# Fitting a nanobody to Ccel_0587

A lone phenylalanine sits on a helix of the bacterial UPF0291 protein Ccel_0587, within a site that also includes basic side chains and an exposed strand. This tutorial examines a nanobody designed against that site. All structures and binding effects here are inferred by computation, not observed in experiments.

Target sequence: MEKSRIERLNELAKKAKSGSLTSSELAERDKLRKEYIEAFRANLKATLDNTVIVDADGNRKSLRKDN

Starting nanobody: EVQLVESGGGLVQPGGSLRLSCAASGFDFDDYHMYWVRQAPGKGLEWVATILDEGDVTYYVDSVKGRFTISRDNAKKSLYLQMNSLRAEDTAVYYCARTMSEDPYPYDADRWFLYRGQGTLVTVSS

Modelled complex:
């Protein structure tokens, strides 16, 4: 999913939290959210393999890849 | 100040059940996707489950599918993990985690950073 479309999805999500979306904006958000969900599911393992966990002290650990 | 406080861990026999809770404070909980991760003794961190901000979409690691259920209550600012049919390999410290991004939908090509709580210990043993 292109970065610009993810940025638009986040813009609409934040607008929905601080106000209301028009019916056109709701339809756009729902479409983009479905695209994000499909892309996320397709890339889940690769995304999690590149994820870092941070504790309250600021210590960083990568998620373990189980091979 | 962001706080995630896990509870509900304990000692349970194989085949048993536990329900973990995570109390969130210091941020707008319903804006964030939430995660459970775990660390078995002497092992690295492993992702377990994800639930999106609205609670409508969930994902699980294959080893827990059909046994674990992630859920959230946005009004109570709480995340849950119902663990059924527990096995010895489920023994771990379980952490509640939130994205450090201010965006609800992090870009998937970027490195993700998740903030975790202190954890709650689950021991599955005869």
């Amino acid at each position: 999913m292109e970065k610009s479309r993810i940025e638009r999805l986040n813009e609409l999500a934040k607008k929905a939290k601080s106000g209301s979306l028009t019916s056109s904006e709701l339809a756009e958000r729902d479409k983009l959210r479905k695209e994000y969900i499909e892309a996320f599911r397709a890339n889940l393992k690769a995304t999690l393999d590149n994820t870092v966990i941070v504790d309250a002290d600021g210590n960083r650990k990568s998620l373990r890849k189980d091979n | 100040e962001v706080q995630l406080v896990e509870s509900g861990g304990g000692l349970v026999q194989p085949g048993g059940s536990l329900r973990l809770s995570c109390a969130a404070s210091g941020f707008d909980f319903d804006d964030y996707h939430m995660y459970w991760v775990r660390q078995a003794p002497g092992k690295g961190l492993e992702w377990v489950a994800t639930i999106l901000d609205e609670g409508d979409v969930t994902y699980y690691v294959d080893s827990v599918k059909g046994r674990f259920t992630i859920s959230r209550d946005n009004a109570k600012k709480s995340l849950y993990l119902q663990m059924n049919s527990l096995r010895a390999e489920d023994t771990a410290v379980y952490y509640c985690a939130r994205t450090m991004s201010e965006d609800p939908y992090p870009y998937d090509a970027d490195r993700w950073f998740l903030y975790r709580g202190q954890g709650t210990l689950v021991t599955v043993s005869s």

Numbering is sequential along each chain, without an antibody scheme. Each trial makes replacements in the binder, starting from the best design so far, and is judged against it. CDR1, CDR2 and CDR3 are the binder's variable loops.

## The helical face

Problem 1. What follows from p.Tyr105Val and p.Arg111Tyr in CDR3?

Solution. Predicted binding is reduced. Tyr105 originally lies against target Leu9, Asn10, Arg33 and Tyr36, and Arg111 against target Val52. The variant cannot be placed reliably, so its contacts are unknown.

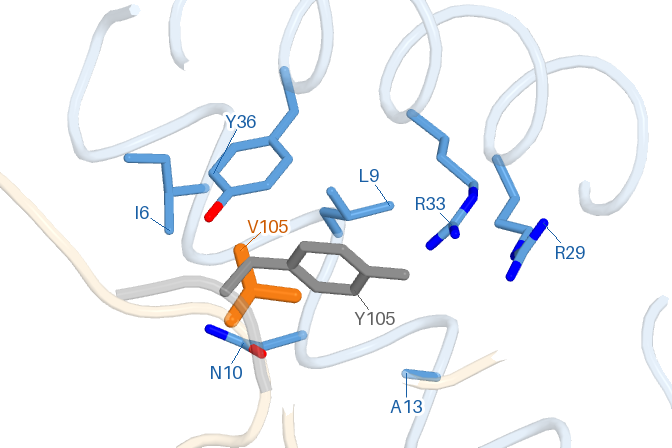
The p.Tyr105Val replacement near target Leu9, Arg33 and Tyr36, with the old side chain gray, the new orange and target residues blue. Each close-up shows one of several predicted models, with close polar atoms joined by dashes; some don't hold up in repeat predictions, and the text doesn't count them.

Problem 2. How do p.Glu54Gln in CDR2 and p.Tyr107Ser in CDR3 fare?

Solution. The pair is favored by the calculation and carried forward. Neutral Gln54 rests against target Arg33 instead of forming a salt bridge to Arg29. Small Ser107 gives up packing against target Lys3 and only grazes Ile6. Either replacement could be responsible.

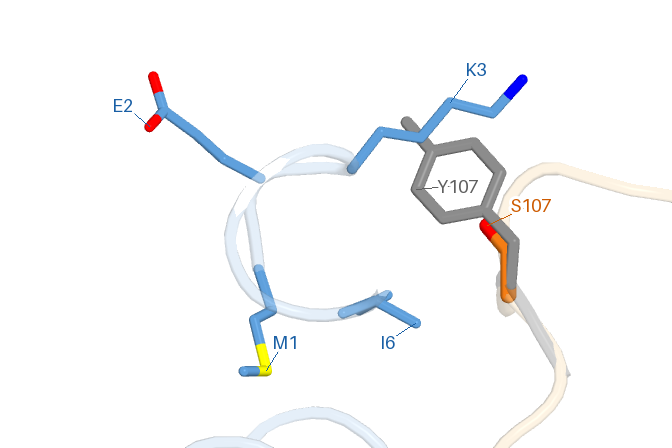
The p.Tyr107Ser replacement beside target Lys3 and Ile6.

Problem 3. What about p.Tyr59Trp in CDR2 with p.Arg111Lys?

Solution. They bring a predicted loss. Trp59 keeps target Phe40 and Arg41 but loses Leu44, while Lys111 lacks arginine's hydrogen bonds to target Asn50. Binder Thr50 and Leu52 also leave Phe40. Similar side chains need not make the same contacts.

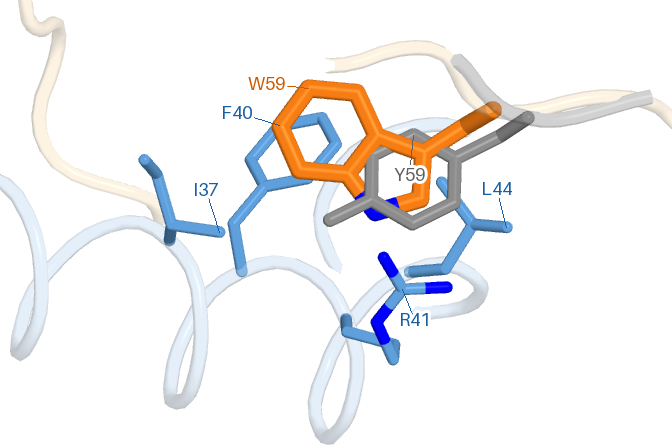
The p.Tyr59Trp replacement among target Phe40, Arg41 and Leu44.

Problem 4. Does p.Asp53Glu in CDR2 matter?

Solution. Predicted binding is improved, and Glu53 is kept. Both acids form a salt bridge with target Arg33. Glutamate's extra reach may ease the geometry, though the contacts alone do not explain the gain.

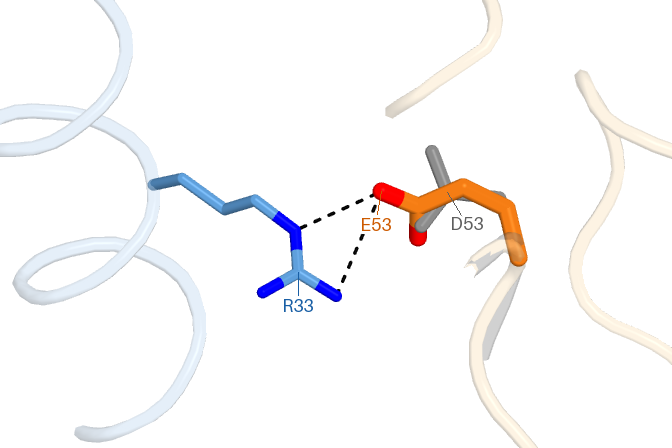
The p.Asp53Glu replacement facing target Arg33.

Problem 5. What happens when p.Gln54Asp accompanies p.Tyr59Trp?

Solution. The predicted loss is large. Asp54 bridges to target Arg33, but Trp59 loses target Arg41 and Leu44, and binder framework residues Leu45 and Glu46 release target Arg64. A new salt bridge can evidently come with losses elsewhere.

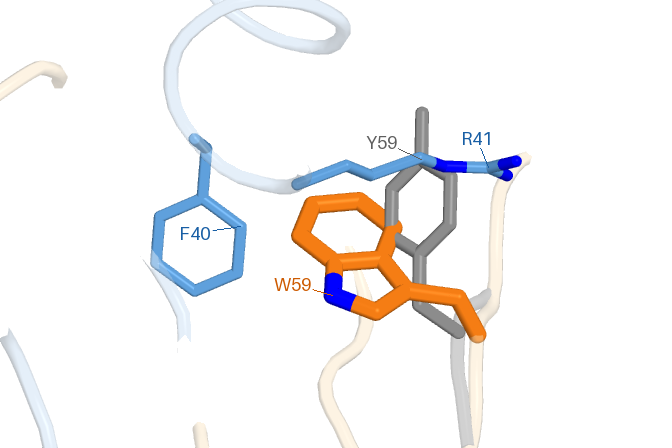
The p.Tyr59Trp replacement near target Phe40 and Arg41, with the old binder overlaid on the new pose.

## The strand edge and the basic side chains

Problem 6. How does p.Leu52Ile in CDR2 combine with p.Trp112Leu in CDR3?

Solution. Predicted binding is essentially unchanged, and neither is kept. Ile52 loses target Ile37. Leu112 loses target Phe40 and Leu44 but retains Thr47, Thr51 and the backbone hydrogen bond to Val52, suggesting that the large ring is dispensable.

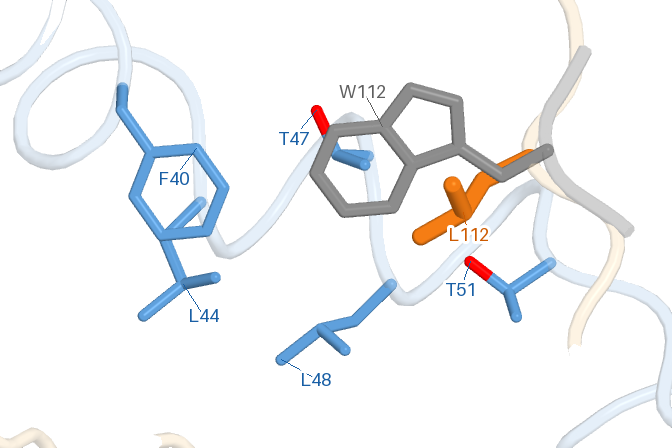
The p.Trp112Leu replacement among target Phe40, Leu44, Thr47 and Thr51.

Problem 7. What if two acids are shortened, through p.Glu53Asp and the CDR3 replacement p.Glu102Asp?

Solution. The calculation shows no clear preference, so both glutamates stay. Position 53 still bridges to target Arg33, and position 102 still only brushes target Lys14. This cautions against reading too much into side-chain length in trial 4.

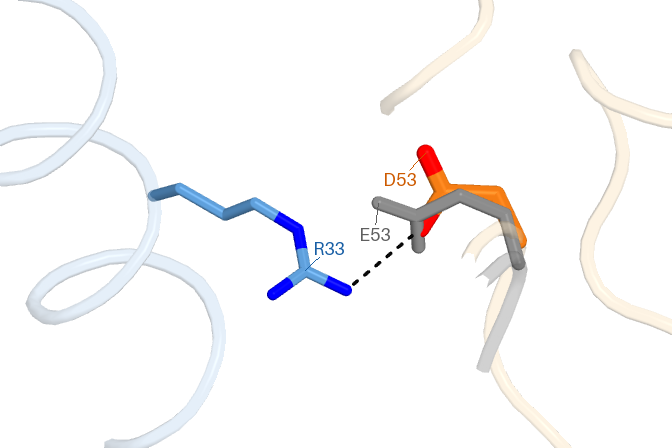
The p.Glu53Asp replacement beside target Arg33.

Problem 8. What does p.Leu114His do in CDR3?

Solution. It is strongly disfavored by the calculation. Histidine preserves packing against target Thr51 and Ile53 and backbone bonds to Val52 and Val54, but binder Tyr115 loses target Asp55 and Ala56. A polar ring probably suits this hydrophobic spot less well than leucine.

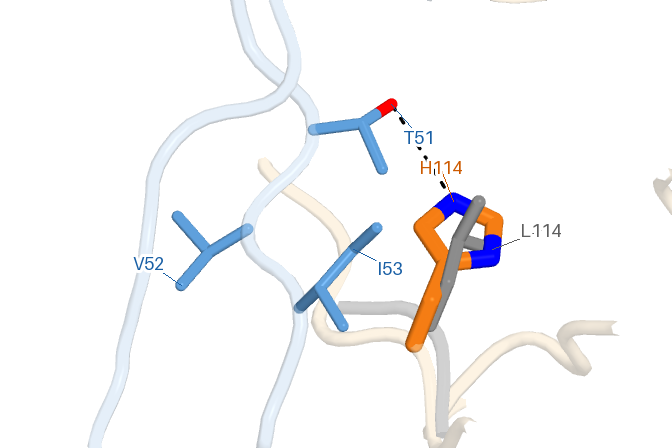
The p.Leu114His replacement along target Thr51, Val52 and Ile53.

Problem 9. Where does p.Gln54Glu lead when paired with p.Met100Asp in CDR3?

Solution. Predicted binding is sharply reduced. Glu54 returns to target Arg29, while Asp100 abandons methionine's packing against target Val54 and finds no lasting partner. Putting a charge beside valine is plausibly costly, although its share is not isolated.

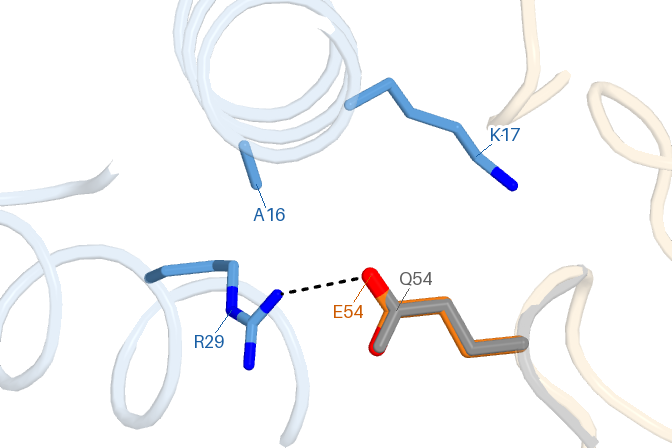
The p.Gln54Glu replacement near target Lys17 and Arg29, with the old binder overlaid on the new pose.

Problem 10. How do aromatics fare with p.Asp28Tyr in CDR1 and p.Glu53Trp?

Solution. They produce a large predicted loss. Tyr28 touches target Lys17 without the former salt bridge, and Trp53 loses the bridge to target Arg33. Binder Asp30 also releases Lys17. These basic residues appear to prefer acidic partners here.

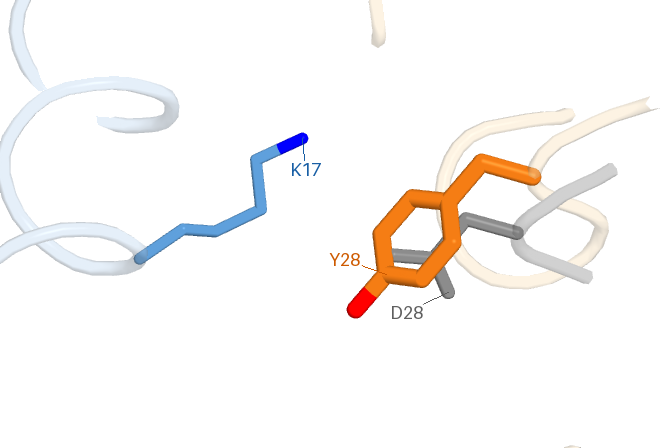
The p.Asp28Tyr replacement beside target Lys17.

Problem 11. What is the effect of p.Tyr35Leu in CDR1?

Solution. It is disfavored by the calculation. Tyrosine only skims target Phe40, and leucine only skims Leu48. However, binder Tyr115 loses its packing and Arg116 its backbone bond to target Val54, so Tyr35 may support the strand pairing indirectly.

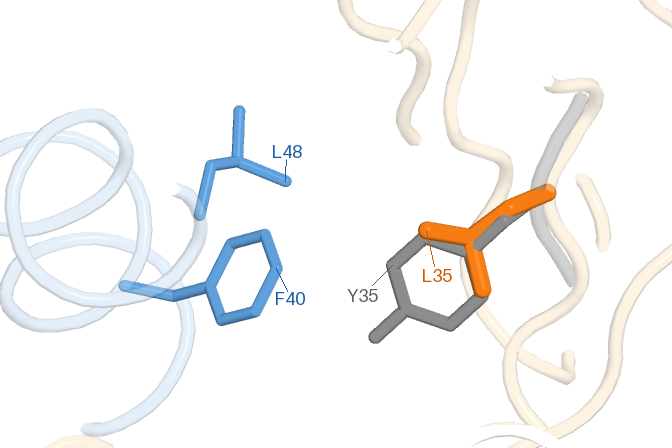
The p.Tyr35Leu replacement near target Phe40 and Leu48.

Problem 12. What comes of p.Trp112Arg with p.Leu114Ala?

Solution. Predicted binding is greatly reduced. Both positions keep their backbone bonds but lose their packing, including that against target Phe40, Thr51 and Ile53. Together with trial 8, this suggests that strand pairing needs hydrophobic bulk at binder position 114.

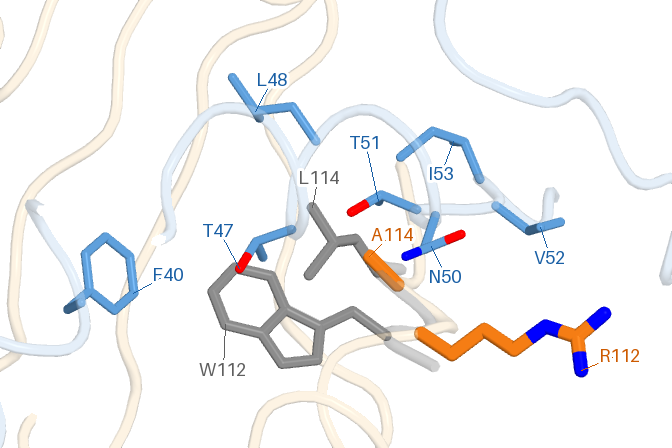
The p.Trp112Arg and p.Leu114Ala replacements near target Phe40, Thr51, Val52 and Ile53.

Problem 13. What comes of p.Trp112Arg with p.Pro104Ile, also in CDR3?

Solution. There is a predicted gain, and both are carried forward. Ile104 keeps proline's contact with target Ala13 and adds a backbone hydrogen bond to Asn10. Arg112 leaves target Phe40 and Leu44, retains Thr47 and Thr51, and pairs its backbone with Asn50 as well as Val52. Neither earns sole credit, but arginine's acceptance here points toward Ala114 as the difficulty in trial 12.

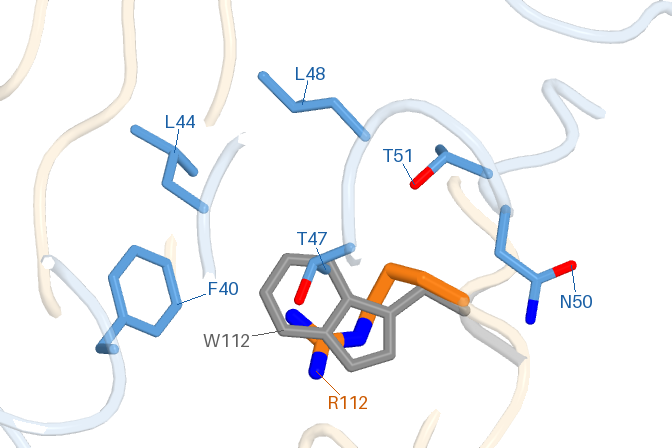
The p.Trp112Arg replacement near target Thr47, Asn50 and Thr51.

## Around target Arg33 and Phe40

Problem 14. How does the design respond to p.Asp56Gln in CDR2 with p.Tyr105Ile?

Solution. The pair is strongly disfavored by the calculation. It removes an acid that bridges to target Arg33 and a tyrosine that both packs against and hydrogen-bonds to the same arginine. No trustworthy arrangement emerges to show new contacts.

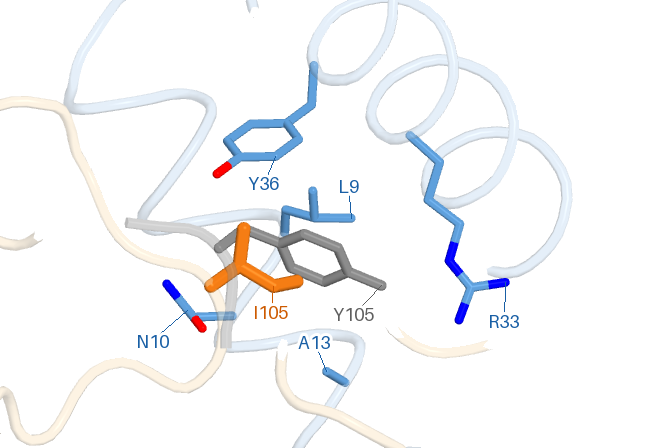
The p.Tyr105Ile replacement among target Leu9, Asn10, Arg33 and Tyr36.

Problem 15. What about p.Leu52Ile with p.Tyr59Arg?

Solution. A large predicted loss results. Ile52 adds target Ile37 to its Phe40 contact, whereas Arg59 loses Phe40 and stays against target Arg41 and Leu44. Lost aromatic packing and neighboring positive charges are plausible causes, especially as Ile52 is tolerated in trial 6.

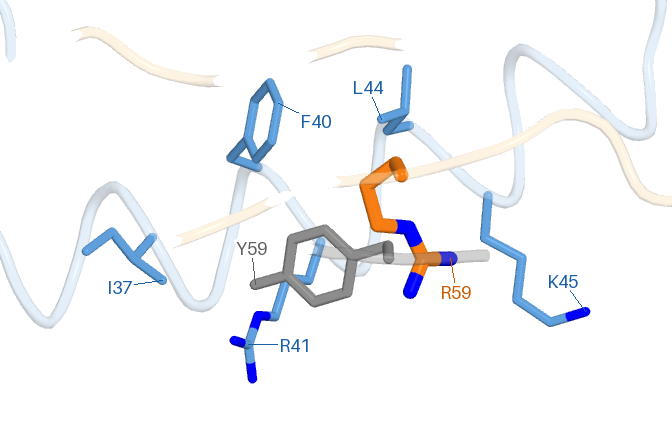
The p.Tyr59Arg replacement beside target Phe40, Arg41 and Leu44.

Problem 16. What does p.Gln54Asp do alone?

Solution. Predicted binding is much reduced. Packing against target Arg33 becomes a salt bridge, but bridges from binder Asp28 to target Lys17 and binder Glu46 to target Arg64 disappear. With binder Glu53 and Asp56 already engaging Arg33, another acid may crowd the charges and shift the nanobody.

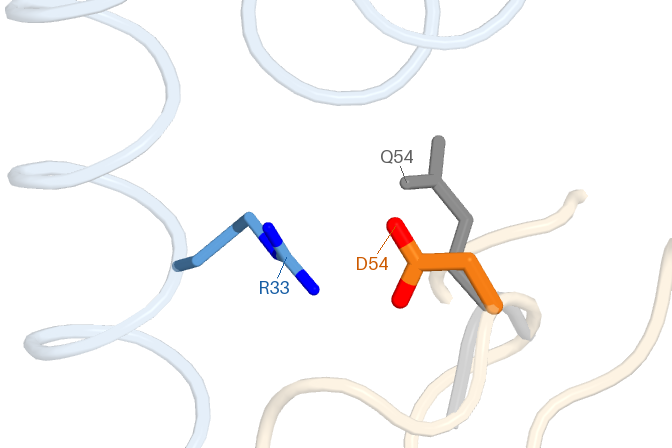
The p.Gln54Asp replacement beside target Arg33, with the old binder overlaid on the new pose.

Problem 17. How do p.Asp56Ser and p.Tyr105Ala fare?

Solution. They are heavily disfavored by the calculation. Ser56 loses the bridge to target Arg33. Ala105 retains target Leu9, Tyr36 and the backbone bond to Asn10, but no longer reaches Arg33. Stripping partners from that arginine probably contributes.

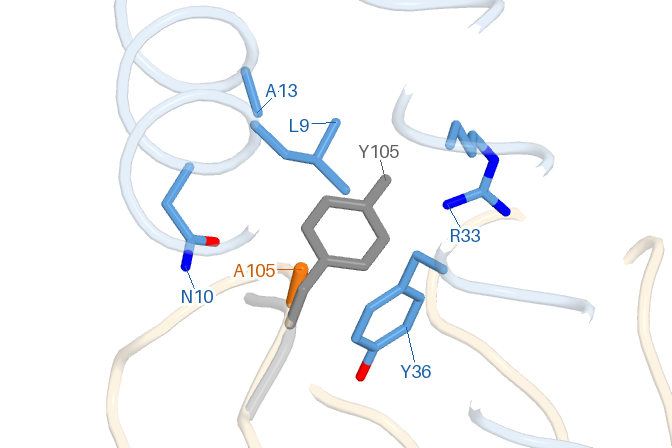
The p.Tyr105Ala replacement among target Leu9, Asn10, Arg33 and Tyr36.

## The whole interface

The best design overall comes from trial 13 and carries p.Asp53Glu, p.Glu54Gln, p.Pro104Ile, p.Tyr107Ser and p.Trp112Arg. Its modelled interface is confident, and predicted binding is greatly improved over the start.

Final nanobody: EVQLVESGGGLVQPGGSLRLSCAASGFDFDDYHMYWVRQAPGKGLEWVATILEQGDVTYYVDSVKGRFTISRDNAKKSLYLQMNSLRAEDTAVYYCARTMSEDIYPSDADRRFLYRGQGTLVTVSS

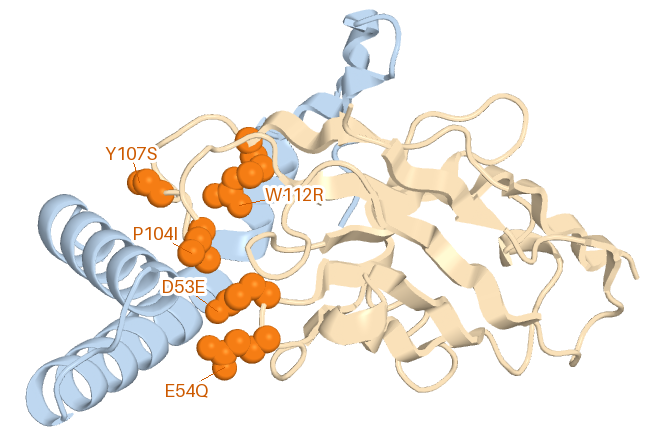
The final complex, with the target pale blue, the binder pale orange and side chains that differ from the start as orange spheres.

On the helices, the predictions favor binder Tyr59 against target Phe40, and binder Tyr105 among target Leu9, Arg33 and Tyr36. They favor acids at binder positions 53 and 56 for target Arg33, with neutral Gln54 alongside, and an acid at binder position 28 for target Lys17. Most of these preferences rest on paired replacements.

Along the target strand, they favor backbone pairing supported by the binder's hydrophobic Leu114 and probably Met100, with Tyr35 perhaps helping indirectly. Binder position 112 is more permissive, with arginine favored in company with Ile104, and position 107 needs no ring. The predictions argue against aspartate at 54, a polar or tiny side chain at 114, and giving up the tyrosines at 35, 59 or 105.